# Design review: an antibody Fv against a YdhG-like protein

The target is a YdhG-like domain-containing protein from Bacteroidota.

Target sequence: MEALENYYLNKTEPNQSCLLALRSIILNQDKDINETQKWGMPCFCYKKKIFCYLWTNKKTNEPYILMVEGKLLDFPELEEGDRKKMKVLKVNPNQDLPIKTIETILQKALEFYRI

Starting design: VH: EVQLVESGGGLVQPGGSLRLSCAASGFSFRMYDMNWVRQAPGKGLEWVGEILIKGLGYTTHYAESVKGRFTISRDDSKNSLYLQMNSLKTEDTAVYYCARLPKPRTISRKEREKPQPWGQGTTVTVSS VL: DIVMTQTPLSLSVTPGQPASISCKSSQSLLDSRGHTYLNWVLQKPGQSPQRLIYERSNRSSGVPDRFSGSGSGTDFTLKISRVEAEDVGVYYCMQSRGLITFGQGTKLEIK

Co-folded model of the target and the binder:
């Protein structure tokens, strides 16, 4: 838990504030979502299953949400890249968060975990 | 040790102004939404308002009884929460608490299960 | 605003006996995401408030297991299985689904 606080607190603005807002948004999607860590970085589980990660791009430090079951999701905002299963939701930290869009994607993803 | 300490209370005439402060220590203040709650003498608790974290725009919300007269602000670099009270009325006489009142959506389960800090309160008396 | 109604407003209990406090909300405190926005707060004489129960039924760390919360979307109950002298004070239900509101408070006294 202290390692996760250091993860967020060691980021520079505007990335720090964006990450903290995204953390709040992800945790709000379901009472059974819990934050944990993998290699000192935020990992969010639906009950016991990893649901998404909240990380930053190594080059730009810009936030993104990494959707573990991304291949089950068909949204234009999600990027496949070279990953076979996961998809990336990039978040521009210099603009108002597209909260409605983010929540729509997260809620759709959660439908696959609730079955 | 997690602490919240209010200050700035006092005696003020109706129509006057007063600024309350709340100093936070022992936790990473900028990661939490913060609240003001008041309690009139012999009465129950009344929520005054909240201010959200920077990433949520420092958005504020107020109880109807204080909207337009009170302004909540924060300075994350000083770990401080503020309440600017203008156009004070005798009905504003109360002990004012700052508090962390987490919602299910804002912090982790491990953090939510811990005791949530309230300050000791600072007394505001509005009387002619 | 969501109105929170507590009953009773005053309760006098012999030490060792159970106590029960009811709280009703004017709107459901259970959202579609499964969160229940109901808390119980105790203010002991001369002290600041302290949270006892969060999210309907979870005890805050350090709260004795004789305290339990239960309920549904609009009807909630705080139970104390065996009242002790240190339990005196005013108990508030509090909701945070909308703009935060408190119940009127229930004063618990030892008889």
């Amino acid at each position: 838990m202290e390692a996760l606080e250091n993860y967020y607190l060691n980021k520079t603005e505007p990335n720090q504030s964006c990450l903290l807002a995204l953390r709040s948004i992800i945790l709000n999607q379901d009472k059974d979502i819990n934050e944990t860590q993998k290699w000192g970085m935020p990992c969010f589980c639906y009950k016991k299953k990893i649901f998404c990660y909240l990380w930053t791009n190594k080059k730009t430090n810009e936030p993104y949400i990494l959707m573990v079951e991304g291949k089950l999701l068909d949204f234009p905002e999600l990027e496949e890249g070279d990953r076979k299963k996961m998809k990336v939701l990039k978040v521009n930290p210099n603009q108002d968060l597209p909260i409605k869009t983010i929540e729509t994607i997260l809620q759709k993803a959660l439908e696959f975990y609730r079955i | 040790e997690v602490q919240l300490v209010e200050s700035g209370g006092g005696l003020v005439q109706p129509g006057g102004s007063l600024r309350l402060s709340c100093a936070a220590s022992g936790f990473s203040f900028r990661m939490y939404d913060m609240n003001w709650v008041r309690q009139a003498p012999g009465k129950g608790l009344e929520w005054v308002g909240e201010i959200l974290i920077k990433g949520l725009g420092y958005t504020t919300h107020y109880a109807e009884s204080v909207k337009g007269r009170f302004t909540i602000s924060r300075d994350d670099s000083k770990n401080s929460l503020y309440l600017q009270m203008n156009s004070l009325k005798t009905e504003d006489t109360a002990v004012y608490y700052c508090a962390r009142l987490p919602k299910p959506r804002t912090i982790s389960r491990k953090e939510r299960e811990k005791p949530q800090p309230w300050g000791q309160g600072t007394t505001v008396t509005v009387s002619s | 605003d969501i109105v929170m109604t507590q009953t009773p407003l005053s309760l006098s209990v012999t030490p060792g006996q159970p106590a029960s406090i009811s709280c009703k909300s004017s709107q459901s405190l259970l959202d579609s995401r499964g969160h229940t926005y109901l808390n119980w707060v105790l203010q002991k004489p001369g002290q600041s408030p302290q949270r006892l129960i969060y999210e309907r039924s979870n005890r805050s760390s350090g709260v004795p297991d004789r305290f339990s919360g239960s309920g549904s979307g609009t009807d909630f109950t705080l139970k104390i299985s065996r009242v002790e002298a240190e339990d005196v004070g005013v108990y508030y239900c509090m909701q945070s689904r909308g703009l935060i509101t408190f119940g009127q408070g229930t004063k618990l006294e030892i008889k």

Every structure here is a prediction, and every binding outcome is inferred from those structures without any measurement.

## CDR-L1 and CDR-H2

L:Arg33Gly renders the binder far less potent in the prediction (L: and H: mark its light and heavy chains, each numbered sequentially). The arginine, in CDR-L1, lies against target Gln29, forms a salt bridge with target Glu103 and shares a backbone hydrogen bond with target Lys31. With glycine, the binder cannot be placed reliably. Losing the charge pair and making the loop more flexible are both plausible causes.

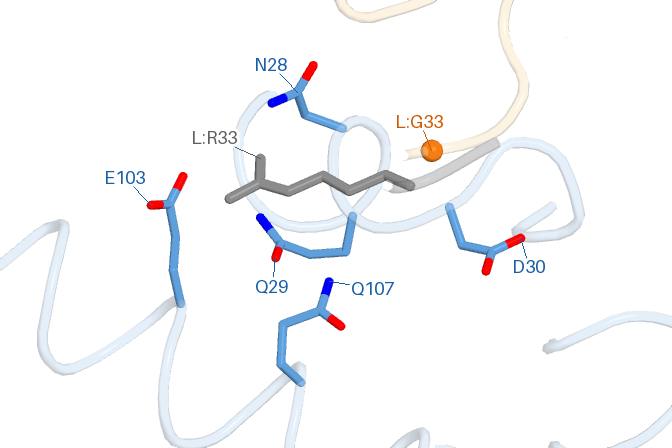
L:Arg33Gly, with the old side chain in gray, the new residue in orange, and target residues including Gln29 and Glu103 in blue. Throughout, dashed lines are the polar contacts of just the one model drawn; the description keeps to bonds found in a majority of the models.

If H:Gly55Asn is made, the binder is expected to bind far worse. This CDR-H2 glycine just grazes Ser17 and Ala21 on a target helix, and the asparagine candidate yields no trustworthy complex. There may be little room for a side chain, or the loop may need a backbone shape that glycine adopts most easily.

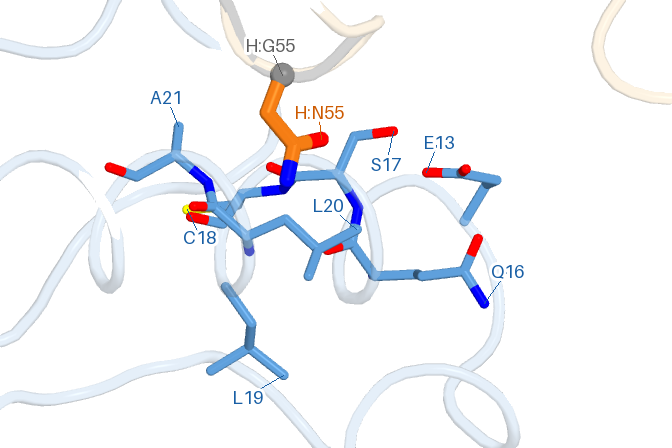
H:Gly55Asn overlaid on the earlier design's pose, near target Ser17, Leu20 and Ala21.

The binder is altered by H:Leu56Phe, and its predicted grip tightens greatly. Leucine at this CDR-H2 position rests on target Ala21 alone, while phenylalanine also reaches target Ser24, Ile25 and Ile99. The broader ring probably buries a largely hydrophobic patch that leucine leaves partly uncovered. The change is carried forward.

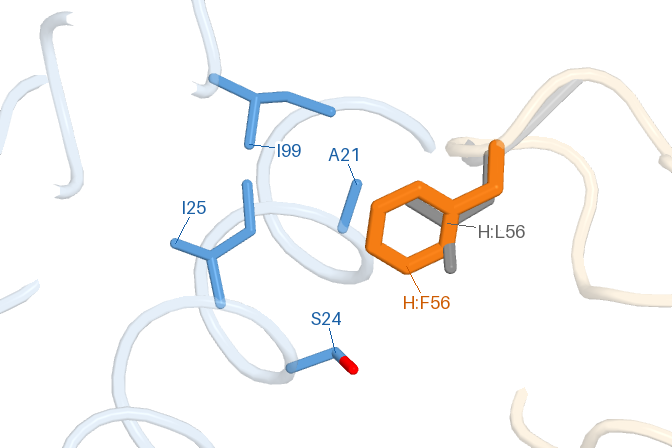
H:Leu56Phe with target Ala21, Ser24, Ile25 and Ile99.

With L:His35Tyr in place, the binder roughly matches the running best in computed binding. The CDR-L1 histidine touches target Lys31 and hydrogen-bonds to the backbone of target Asn28. Tyrosine keeps the lysine contact, adds target Asp30 and bonds to the backbone of target Leu27 instead. The trade seems to be even, and the change is not kept.

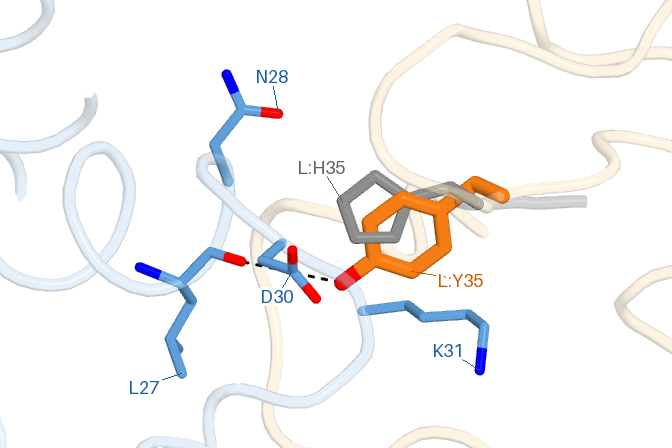
L:His35Tyr with target Leu27, Asn28, Asp30 and Lys31.

In this model, L:His35Phe appears to leave the binder better at binding the target. Phenylalanine gives up the hydrogen bond and lies against target Asn28, Asp30 and Lys31. Elsewhere, H:Glu111 no longer sits close to the like-charged target Glu5. Since histidine and tyrosine both make a hydrogen bond and fare less well, their polar groups may cost more to strip of water than they return. The change joins H:Leu56Phe in the running best.

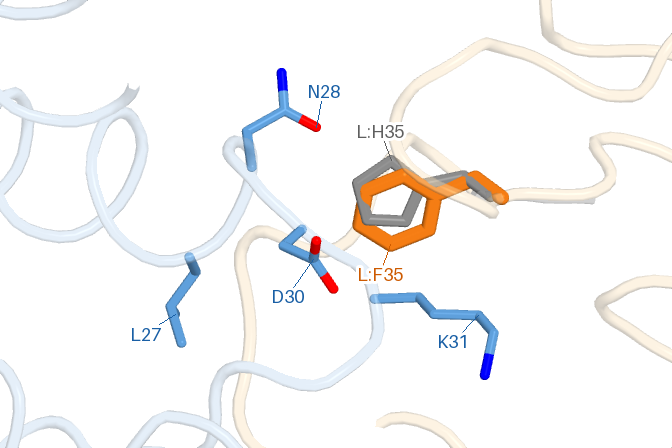
L:His35Phe with target Leu27, Asn28, Asp30 and Lys31.

For H:Gly55Met, predicted binding goes down sharply. In the running best, the glycine skims target Ser17, Ala21 and Leu97. With methionine, no dependable binding arrangement emerges. A flexible, nonpolar side chain fares poorly just as polar asparagine does, which suggests a limit set by space or backbone shape.

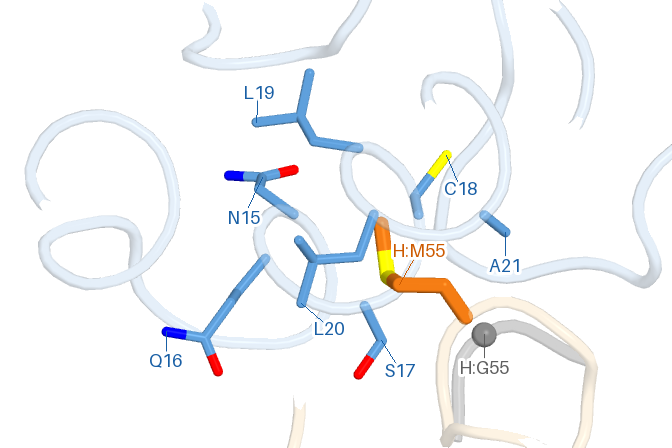
H:Gly55Met overlaid on the earlier design's pose, near target Ser17, Leu20 and Ala21.

H:Gly55Thr renders the modelled binder far less potent. Threonine presses against target Ser17, Leu20 and Ala21, where glycine makes only glancing contact, and the surrounding interface shifts. H:Met31 gains contact with target Tyr8, while H:Tyr32 and H:Arg105 gain hydrogen bonds to target Glu5 and Asn28, respectively. However, H:Arg30 loses its bond to target Gln16, H:Ile53 leaves target Leu20, and H:Lys54 stops packing against target Glu13. Even a small side chain seems to disturb how the loop sits on the helix, so glycine stays.

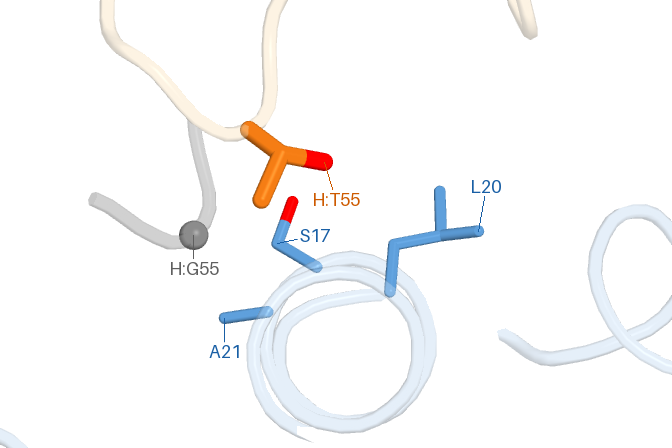
H:Gly55Thr with target Ser17, Leu20 and Ala21.

## Polar side chains in CDR-H3, CDR-L1 and CDR-H1

If H:Arg109Tyr is made, the binder is predicted to bind about equally well. The CDR-H3 arginine hydrogen-bonds to Asn34 on a target strand, which tyrosine only brushes. H:Glu111 also moves back near target Glu5. The hydrogen bond apparently contributes little, and the running best is unchanged.

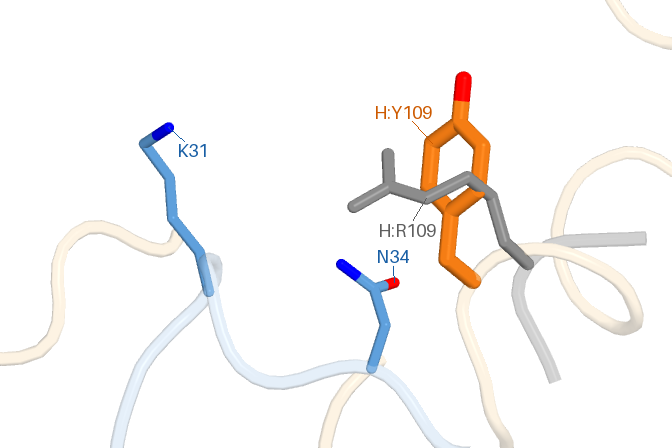
H:Arg109Tyr with target Lys31 and Asn34.

The binder is altered by L:Arg33Thr, and its computed grip loosens. Threonine retains the contact with target Gln29 and the backbone bond with target Lys31. It loses the salt bridge to target Glu103, along with the hydrogen bond that arginine makes to the backbone of target Asn28 in the running best. Elsewhere, H:Arg109 settles against target Asn34 and H:Glu111 approaches target Glu5. The short, neutral side chain probably cannot replace arginine's reach and charge.

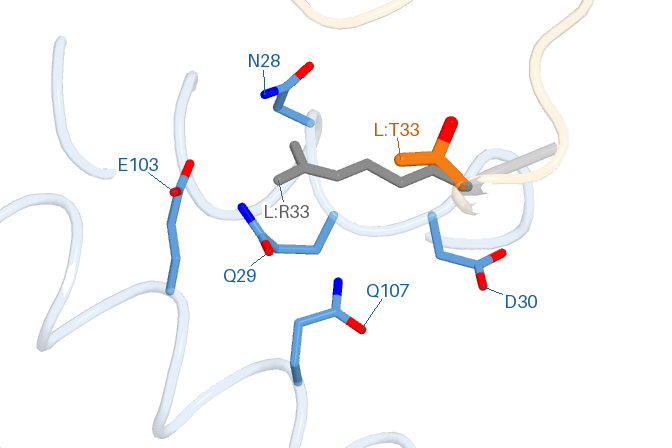
L:Arg33Thr with target Asn28, Gln29 and Glu103.

With H:Arg30Leu in place, the candidate is predicted to be about level with the running best. Either residue at this CDR-H1 position rests on target Leu9, but leucine cannot hydrogen-bond to target Gln16. H:Phe56 also loses target Ile99, H:Arg109 loses its bond to target Asn34, and H:Glu111 nears target Glu5 and Glu35. The contacts do not explain why these shifts cost so little. The change is not kept.

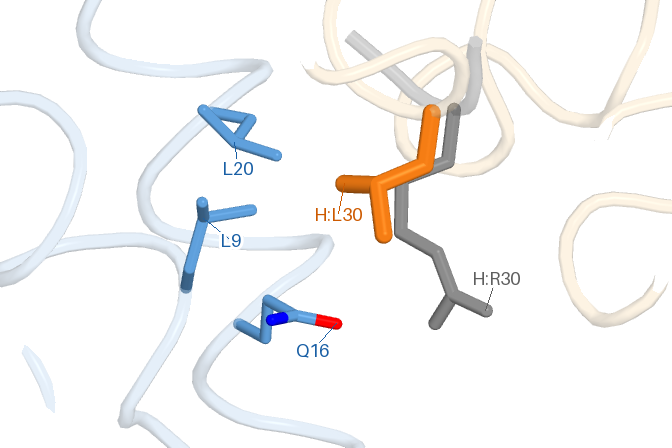
H:Arg30Leu with target Leu9, Gln16 and Leu20.

In this model, L:Arg33Tyr appears to leave the binder far worse at binding the target. The ring touches target Gln29 and Gln107, and the backbone bond with target Lys31 survives. As with threonine, the links to target Glu103 and Asn28 disappear and H:Glu111 nears target Glu5. Added packing seems no substitute for arginine's polar interactions, though the contacts leave unclear why tyrosine costs more than threonine.

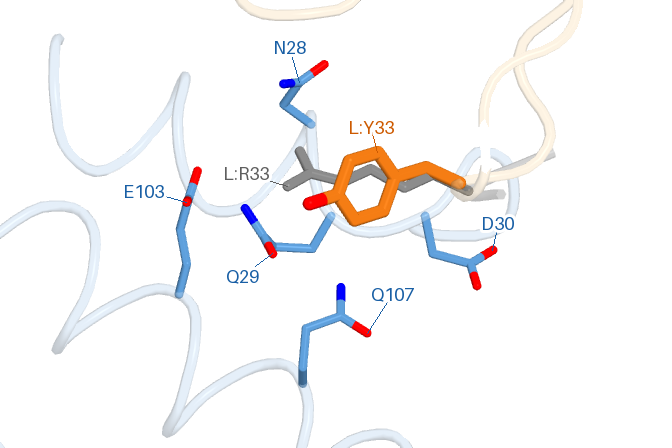
L:Arg33Tyr with target Asn28, Gln29, Glu103 and Gln107.

For H:Ser28Ile, predicted binding goes down. The CDR-H1 serine sits against target Leu9, and isoleucine touches target Glu5 as well. Meanwhile, H:Met31 loses its own contact with target Leu9, and H:Glu111 draws close to target Glu5. The bulkier, branched side chain may unsettle the loop's fit along this helix, and serine stays.

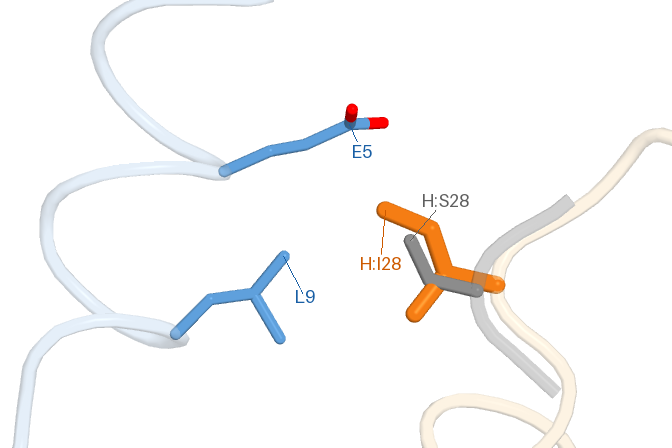
H:Ser28Ile with target Glu5 and Leu9.

## CDR-H3 near target Asn28 and Asn34

H:Arg105Gly renders the binder more potent in the prediction. Arginine and glycine make the same backbone-to-backbone hydrogen bond with target Asn28, so that link needs no side chain. L:Arg33 gains a hydrogen bond to the side chain of target Asn28, while H:Lys110 loses contact with target Met1. Removing the bulky arginine may let the loops settle more comfortably around the asparagine. The change is carried forward.

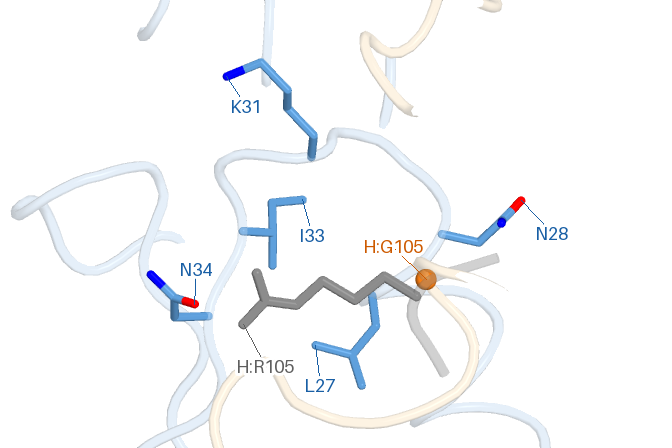
H:Arg105Gly with target Leu27, Asn28, Lys31 and Asn34.

If H:Lys110Glu is made, the binder is expected to bind about as well as before. Lysine has only a marginal contact with target Glu2, whereas glutamate hydrogen-bonds to target Asn34. H:Arg109 in turn exchanges its side-chain bond to that asparagine for a backbone one. The bonds seem to be rearranged with no net benefit, and the change is not kept.

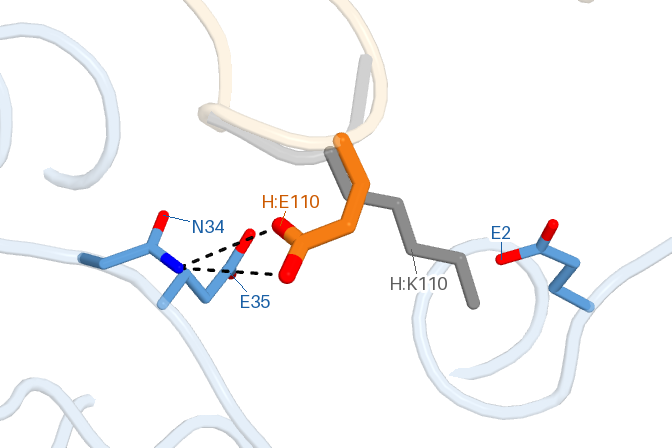
H:Lys110Glu with target Glu2, Asn34 and Glu35.

## The interface as a whole

The best candidate combines H:Leu56Phe + L:His35Phe + H:Arg105Gly. It is predicted to bind far better than the starting design, and its interface is modelled with confidence.

Final design: VH: EVQLVESGGGLVQPGGSLRLSCAASGFSFRMYDMNWVRQAPGKGLEWVGEILIKGFGYTTHYAESVKGRFTISRDDSKNSLYLQMNSLKTEDTAVYYCARLPKPGTISRKEREKPQPWGQGTTVTVSS VL: DIVMTQTPLSLSVTPGQPASISCKSSQSLLDSRGFTYLNWVLQKPGQSPQRLIYERSNRSSGVPDRFSGSGSGTDFTLKISRVEAEDVGVYYCMQSRGLITFGQGTKLEIK

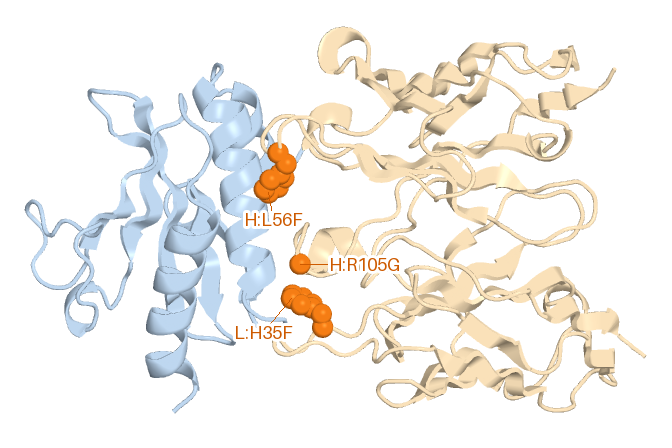
The final complex, with the target in pale blue, the binder in pale orange, and H:Leu56Phe + L:His35Phe + H:Arg105Gly marked by orange spheres.

The predictions favor a CDR-H2 that sits close to the target helix bearing Ser17 and Ala21. H:Gly55 appears to permit that fit, and H:Phe56 spreads an aromatic ring over target Ala21, Ser24, Ile25 and Ile99. In CDR-L1, they favor the long, positive L:Arg33, which reaches target Glu103 and Asn28, and the nonpolar ring of L:Phe35 over histidine or tyrosine. Small residues do better than the alternatives tried at H:Ser28 and H:Gly105.

H:Arg30, H:Arg109 and H:Lys110 each tolerate the replacement tried, so their charges appear less important. The predictions argue against adding a side chain at H:Gly55, replacing L:Arg33 with a neutral residue, or putting branched bulk at H:Ser28, even where such changes create new contacts.